# Reshaping a nanobody against a peptidase inhibitor

The target is a peptidase inhibitor, or possibly one domain of it: MLIRSRLARFTATAAVAFGAMTASTAVPASAAPAAFPIDKSECPSQYFCAWHVQDNSYSQMCKWKDDAPSWFNCSWVADGKFTYAVYNNGTSGRGVTMYRETSYGSKIGDCVSRGEFVRLANNYSPHSSKWNC

The starting nanobody, numbered sequentially like the target: QVQLQESGGGLVQPGGSLRLSCAASGFTVRSSYMSWVRQAPGEGREWVSTIVPGSDEAYYADSVEGRFTIARDNVKNTLYLLMDSLKSDDTAVYYCARFELPRGGPSKVYWGQGTQVTVSS

Modelled complex:
């Protein structure tokens, strides 16, 4: 387990107009407030992985090889916390769609293509995902 | 104002059964994601189960699958956790939680005060 990546460090996240109420789901434009190093090599081949960073001190990872009708097994999702990054380390060439609700309700964001590592906005809280794009 | 009041905890022997209740006010249980989450002494919170708005669809942690059942009574606006085949590892404070998923912003989670379940031989 190596914490080394500074590649996705961001210094600013949500603007103050942040009335997060306005810049939120419609536009996942805000970068995560701190880009704590996430080692995407932790994500096994054939998996879609997601991370939360706890108090800028360590990261937590969840992974799915198949469609995930619920992310509630992720500890931070069960606590209502944000997902800060995702990575498609799949081998089939299919992309992953994330959804705000369980059972693939309310699509959020763009397709996460094979090999794509994406830092999510501070207001992203996916609860399901599907290999369908 | 959203309020959640858990009850039904207690001391039970291994292999026993218990039903937890969560009386809700200020919102409709049927229209919300409702969860049970537990916390053992010195541990972080562990998700137990979630029931989906408007249906009986539910999800369970692997540690409780097949032993616990989440359910609700829409008339009483009350969430239940039916626990069977209890083990000492199930000892924890059990919290009822309501998830509000607003279109923008973070998921809001409303917590009850918790009810203690103790499984001891």
């Amino acid at each position: 387990m190596l914490i080394r990546s500074r590649l996705a460090r961001f210094t600013a996240t949500a603007a103050v107009a942040f009335g997060a109420m306005t810049a939120s789901t419609a536009v996942p434009a805000s970068a995560a407030p701190a880009a704590f190093p996430i080692d995407k090599s932790e994500c096994p081949s054939q998996y879609f992985c997601a991370w939360h960073v706890q108090d800028n001190s360590y990261s937590q990872m969840c992974k799915w090889k198949d469609d995930a009708p619920s992310w509630f097994n992720c500890s931070w999702v069960a606590d209502g916390k944000f997902t800060y990054a995702v990575y498609n380390n799949g081998t089939s060439g299919r992309g992953v769609t994330m959804y705000r609700e369980t059972s693939y309700g309310s699509k959020i964001g763009d397709c996460v293509s094979r090999g794509e590592f994406v830092r999510l906005a501070n207001n992203y809280s996916p609860h399901s995902s599907k290999w369908n794009c | 104002q959203v309020q959640l009041q858990e009850s039904g905890g207690g001391l039970v022997q291994p292999g026993g059964s218990l039903r937890l209740s969560c009386a809700a006010s200020g919102f409709t249980v049927r229209s919300s994601y409702m969860s049970w989450v537990r916390q053992a002494p010195g541990e972080g919170r562990e998700w137990v189960s979630t029931i989906v708005p408007g249906s009986d669809e539910a999800y369970y942690a692997d540690s409780v699958e097949g032993r616990f059942t989440i359910a609700r009574d829409n008339v009483k606006n009350t969430l239940y956790l039916l626990m069977d085949s209890l083990k000492s590892d199930d000892t924890a404070v059990y919290y009822c939680a309501r998830f509000e998923l607003p279109r923008g912003g973070p998921s809001k989670v409303y917590w009850g005060q918790g009810t203690q379940v103790t499984v001891s031989s």

All structures and binding effects described here come from computation, not from measurement.

## The three binding loops

The binder's Tyr59, in CDR2, rests against target Pro69, Ser70 and Thr102 and hydrogen-bonds to Ser103. If Y59I goes into the binder, is the complex more or less stable?

Result: Less stable, by prediction, so the starting design remains the parent, the best design so far. The mutant cannot be placed reliably on the target. Isoleucine is hydrophobic, but probably lacks the reach and hydrogen bonding that tyrosine supplies.

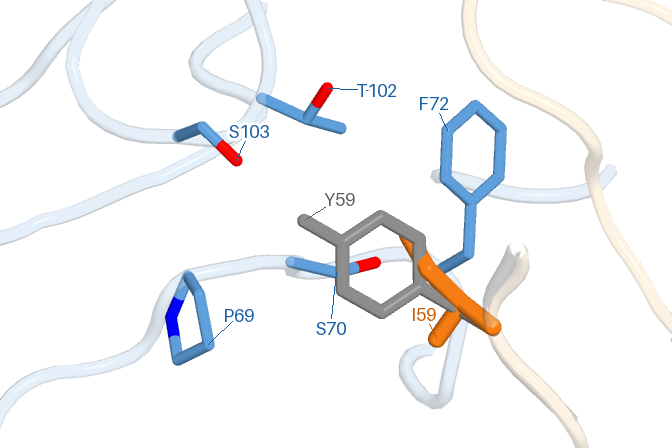
Y59I overlaid on the parent's pose, with the old side chain gray, the new one orange and target Pro69, Ser70, Thr102 and Ser103 blue. Here and below, any dashes link polar atoms that lie close in one sampled model; some don't hold up in repeat predictions, and the text doesn't count them.

The binder's Gly104, in CDR3, has no lasting contact with the target. I'm worried G104Y might wreck binding. Should I be?

Result: No, it is predicted to improve binding, and this mutant becomes the parent. Tyr104 lies against target Asn123. The gain could come from that contact, or from steadying the loop by replacing a flexible glycine.

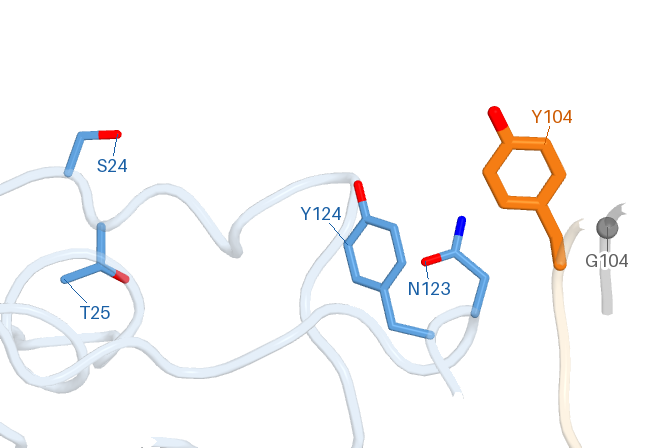
G104Y beside target Ser24, Thr25, Asn123 and Tyr124.

The binder's Leu101, also in CDR3, touches target His127, while its backbone hydrogen-bonds to target Arg100. Claim: the L101F mutant and the parent bind about equally. True or false?

Result: False; the mutant is predicted to bind far worse, and no trustworthy arrangement of the complex emerges. Phenylalanine is also hydrophobic, so the difficulty may be fitting its larger, flat ring into leucine's place.

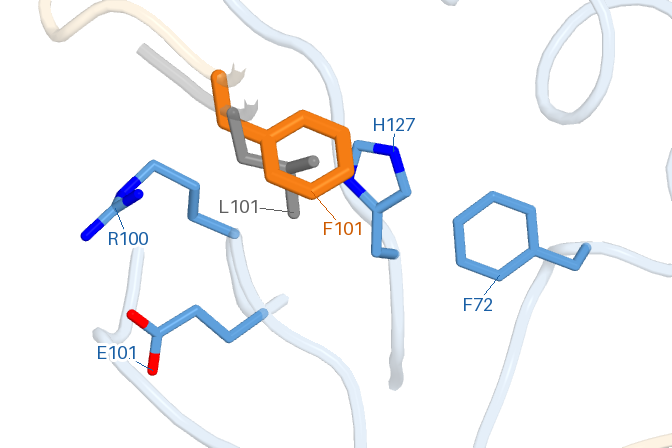
L101F overlaid on the parent's pose, near target Phe72, Arg100, Glu101 and His127.

In CDR1, the binder's Tyr33 contacts target Phe72 and Thr102, hydrogen-bonding to both the backbone and side chain of that threonine. Would Y33S make the complex more or less stable?

Result: Much less stable in the model, with no dependable binding position. Serine keeps a hydroxyl, but is probably too short to reach Thr102 and has no ring to cover Phe72.

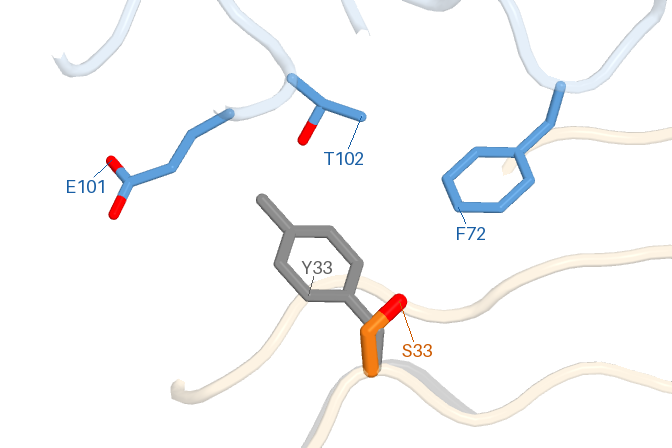
Y33S overlaid on the parent's pose, near target Phe72, Glu101 and Thr102.

## CDR2 and the target's loops

In the current parent, Tyr59 keeps its contacts with target Pro69, Ser70, Thr102 and Ser103, and also hydrogen-bonds to the Pro69 backbone. Should I worry that Y59H might spoil binding?

Result: Yes, binding is predicted to worsen sharply. His59 retains only the contact with Ser70. Although aromatic and able to hydrogen-bond, histidine seems too short to bridge the two stretches of target loop.

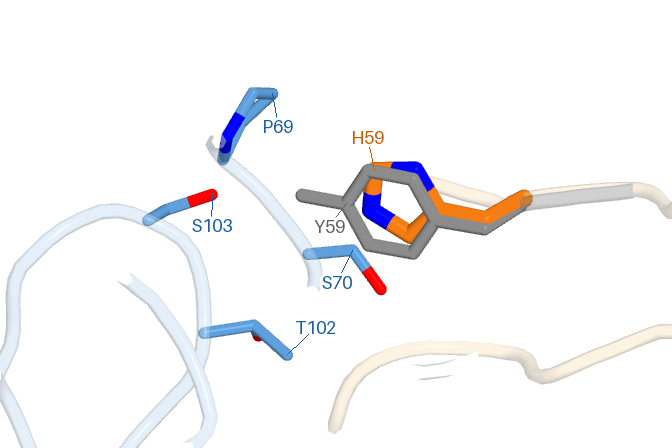
Y59H among target Pro69, Ser70, Thr102 and Ser103.

The binder's Thr50 sits against target Phe72. Claim: the T50Y replacement leaves binding about where the parent has it. True or false?

Result: False; computed binding is far weaker, and the mutant's placement is uncertain. Binder Tyr33, Trp47 and Phe99 already gather around Phe72, so there may be no room for another ring.

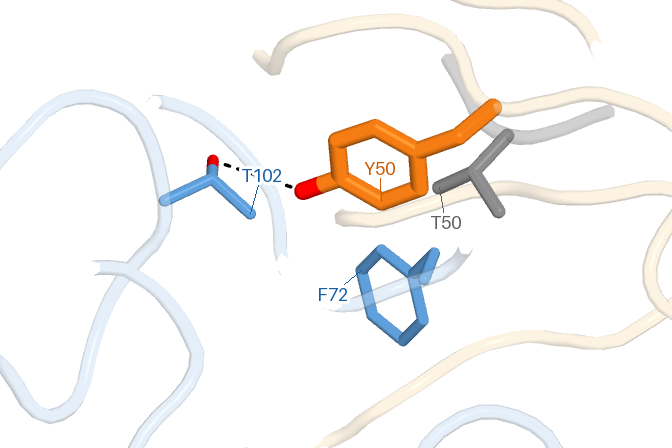
T50Y beside target Phe72 and Thr102.

## CDR3 and CDR2 along the target surface

The binder's Leu101 meets target His127 and makes a backbone hydrogen bond to Arg100. With L101H, would the complex be more or less stable?

Result: Far less stable, the prediction says, and it offers no reliable geometry. Histidine puts a rigid, polar ring where a branched hydrocarbon sits in the parent, and either shape or polarity could be responsible.

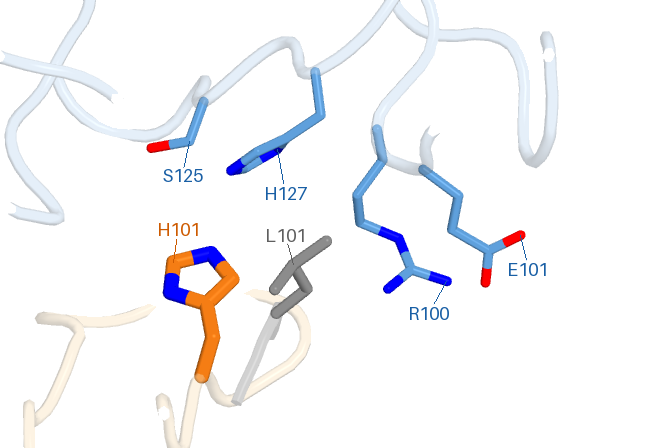
L101H overlaid on the parent's pose, near target Arg100, Glu101, Ser125 and His127.

The binder's Tyr104 leans on target Asn123. Is there reason to fear that Y104P damages binding?

Result: Yes, a large loss is predicted. Pro104 only grazes Asn123, and the neighbouring binder Gly105 loses its backbone hydrogen bond to target Ser125. Proline restricts the backbone and has no amide hydrogen, so it may bend the loop out of shape.

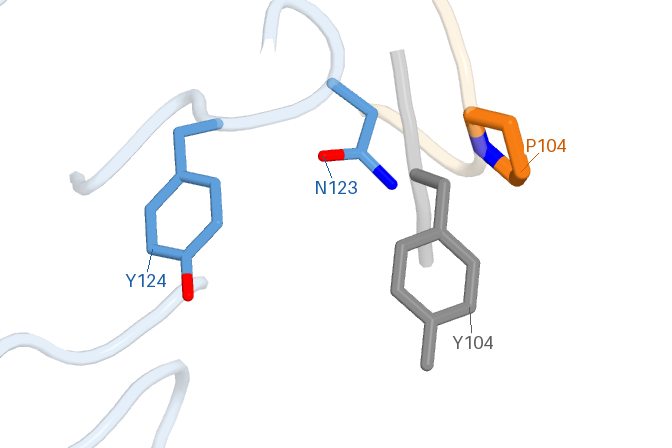
Y104P beside target Asn123 and Tyr124.

L101S puts a small polar residue in place of the binder leucine that contacts target His127 and Arg100. True or false: mutant and parent bind about equally?

Result: False; the mutant is expected to bind much worse, and its position on the target is unresolved. With phenylalanine, histidine and serine all disfavored, the site appears to need both leucine's shape and its hydrophobic surface, perhaps to hold the backbone toward Arg100.

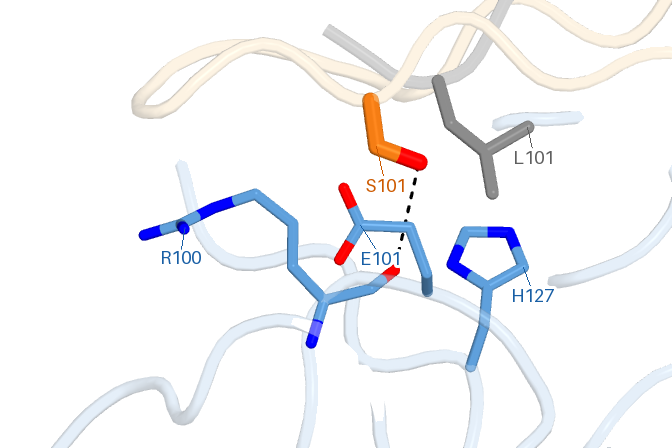
L101S near target Arg100, Glu101 and His127.

Further along CDR3, the binder's Pro106 lies against target Phe82. Does P106V give a more or less stable complex?

Result: A far less stable one, as modelled. Val106 still reaches Phe82, but backbone hydrogen bonds disappear between binder Leu101 and target Arg100, and between binder Ser107 and target Gly80. Proline's rigidity here probably organizes the surrounding loop.

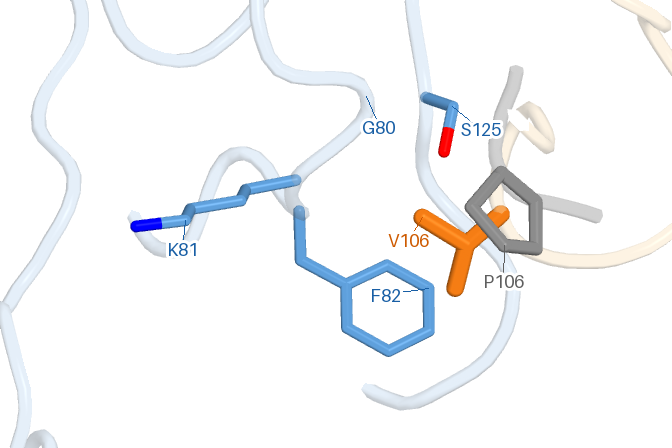
P106V among target Gly80, Lys81, Phe82 and Ser125.

Back in CDR2, the binder's Tyr59 spans target Pro69, Ser70, Thr102 and Ser103. I'm concerned Y59S could ruin binding. Should I be?

Result: Yes, predicted binding falls steeply. Ser59 hardly reaches Ser70, and the binder shifts on the target. Together with the isoleucine and histidine mutants, this suggests that the position needs a long aromatic side chain with a polar tip.

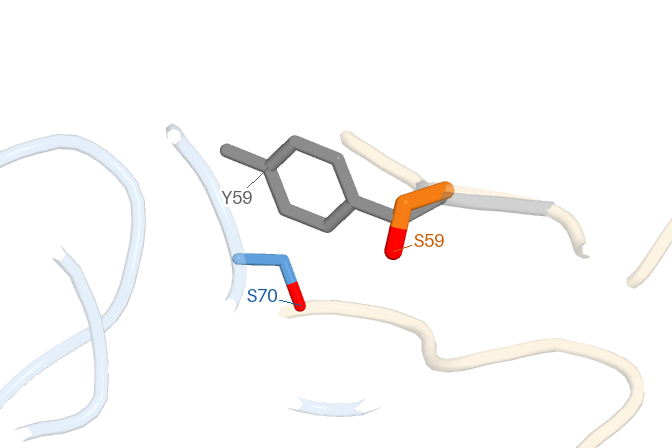
Y59S near target Ser70, with the parent overlaid on the mutant's pose.

## CDR3 near target Gly80 and Asn123

The binder's Ser107 nestles against target Gly80, and their backbones share a hydrogen bond. Claim: the S107L mutant binds about as well as the parent. True or false?

Result: False; it is predicted to bind far worse. Leu107 touches target Gly80 and Ser125, but the backbone bond is gone and the binder moves. Binder Gly105 also loses its hydrogen bond to Ser125, and binder Pro106 leaves target Phe82. A branched side chain with no polar group may sit poorly here and displace the loop.

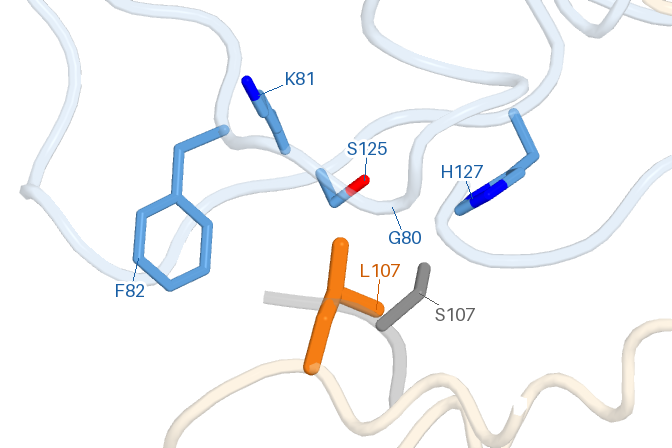
S107L among target Gly80, Phe82, Ser125 and His127.

Y104N swaps the binder ring resting on target Asn123 for a small amide. Would the complex be more or less stable?

Result: About equally stable in the prediction, so the parent stays. Asn104 only brushes Asn123, the binder shifts, and binder Ser107 loses its backbone hydrogen bond with target Gly80. Neither that bond nor the tyrosine ring appears essential.

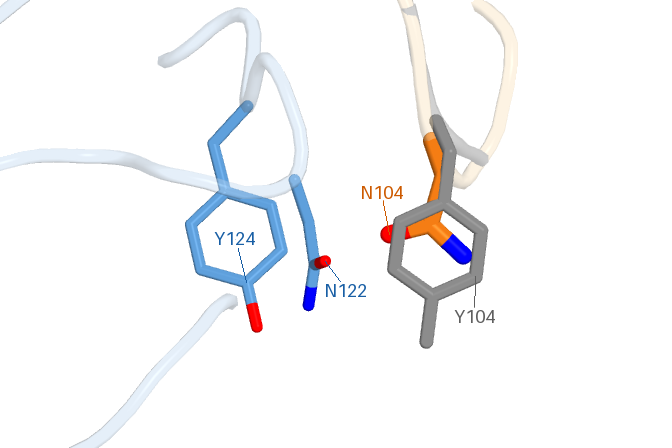
Y104N near target Asn122 and Tyr124, with the parent overlaid on the mutant's pose.

Y104D puts a negative charge where the binder's tyrosine meets target Asn123. Should I worry about binding?

Result: No, predicted binding is about unchanged, and the parent keeps Tyr104. Asp104 makes little contact with Asn123, while binder Leu101 gains a contact with target Glu101. Since tyrosine, asparagine and aspartate fare alike, the advantage over glycine probably owes more to loop conformation than to contact with Asn123.

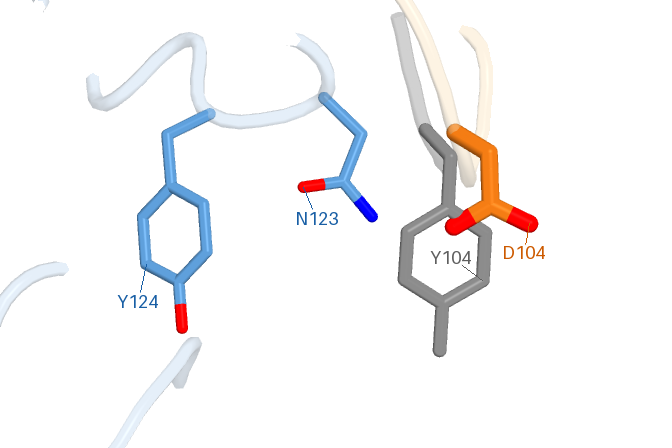
Y104D beside target Asn123 and Tyr124.

Near the base of CDR3, the binder's Phe99 presses on target Phe72 and Ala78. Claim: the F99H mutant and the parent bind about equally. True or false?

Result: False; the mutant is predicted to bind better and becomes the parent. His99 touches the same residues, while the backbone hydrogen bond between binder Ser107 and target Gly80 is lost. These contacts do not explain the gain, though a smaller, more polar ring may be easier to accommodate.

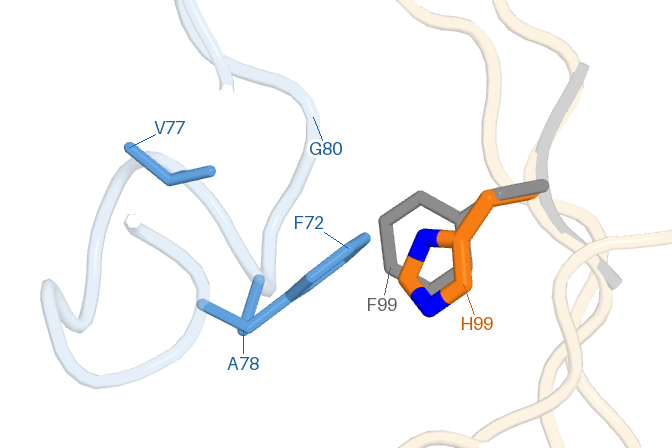
F99H among target Phe72, Val77, Ala78 and Gly80.

In this parent, the binder's Ser107 touches target Gly80 and hydrogen-bonds to target His127. If S107H goes in, is the complex more or less stable?

Result: About equally stable, as computed, so the replacement is not carried forward. His107 preserves both interactions and also rests against His127, while binder Trp111 gains a contact with target Asp79. Histidine is tolerated where leucine, in the previous parent, is not, suggesting that hydrogen bonding matters more here than small size.

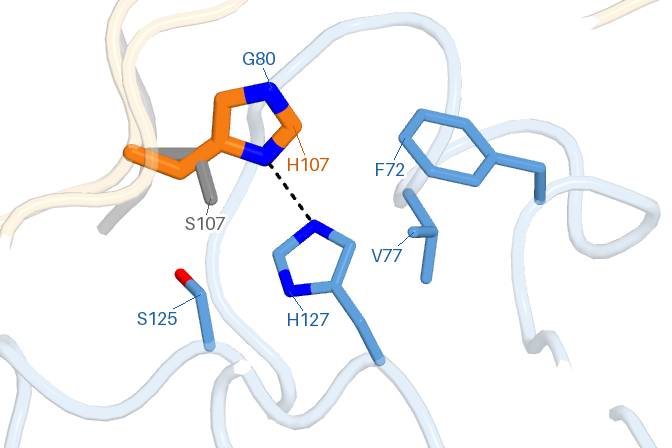
S107H among target Phe72, Val77, Gly80, Ser125 and His127.

## The whole interface

The best design carries G104Y and F99H: QVQLQESGGGLVQPGGSLRLSCAASGFTVRSSYMSWVRQAPGEGREWVSTIVPGSDEAYYADSVEGRFTIARDNVKNTLYLLMDSLKSDDTAVYYCARHELPRYGPSKVYWGQGTQVTVSS

It is predicted to bind far better than the starting nanobody, with moderate confidence in the modelled interface.

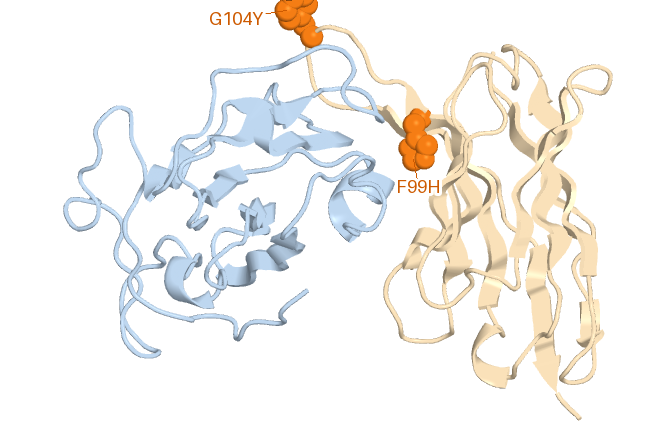
The final complex, with the target pale blue, the binder pale orange and the side chains from G104Y and F99H as orange spheres.

What does this target want from a binder? The predictions favor close packing around target Phe72, supplied by binder Tyr33, Trp47, Thr50 and His99. The compact threonine is preferred to tyrosine at position 50, and histidine to phenylalanine at 99. Around target Thr102 and Ser103, they favor binder Tyr33 and Tyr59, which combine a broad ring with a hydrogen-bonding tip. Binder Glu57 also hydrogen-bonds to Ser103, though neither it nor Trp47 is tested by replacement.

In the binder's CDR3, the predictions favor leucine at 101 against target Arg100 and His127, proline at 106, probably for loop shape, and a hydrogen-bonding serine or histidine at 107. Position 104 is more forgiving, accepting tyrosine, asparagine or aspartate, while glycine fares worse and proline far worse.

The changes to avoid, on these predictions, are shortening Tyr33 or Tyr59, crowding position 50, exchanging Leu101 for a ring or a small polar residue, putting leucine at 107, and adding proline at 104 or removing it at 106.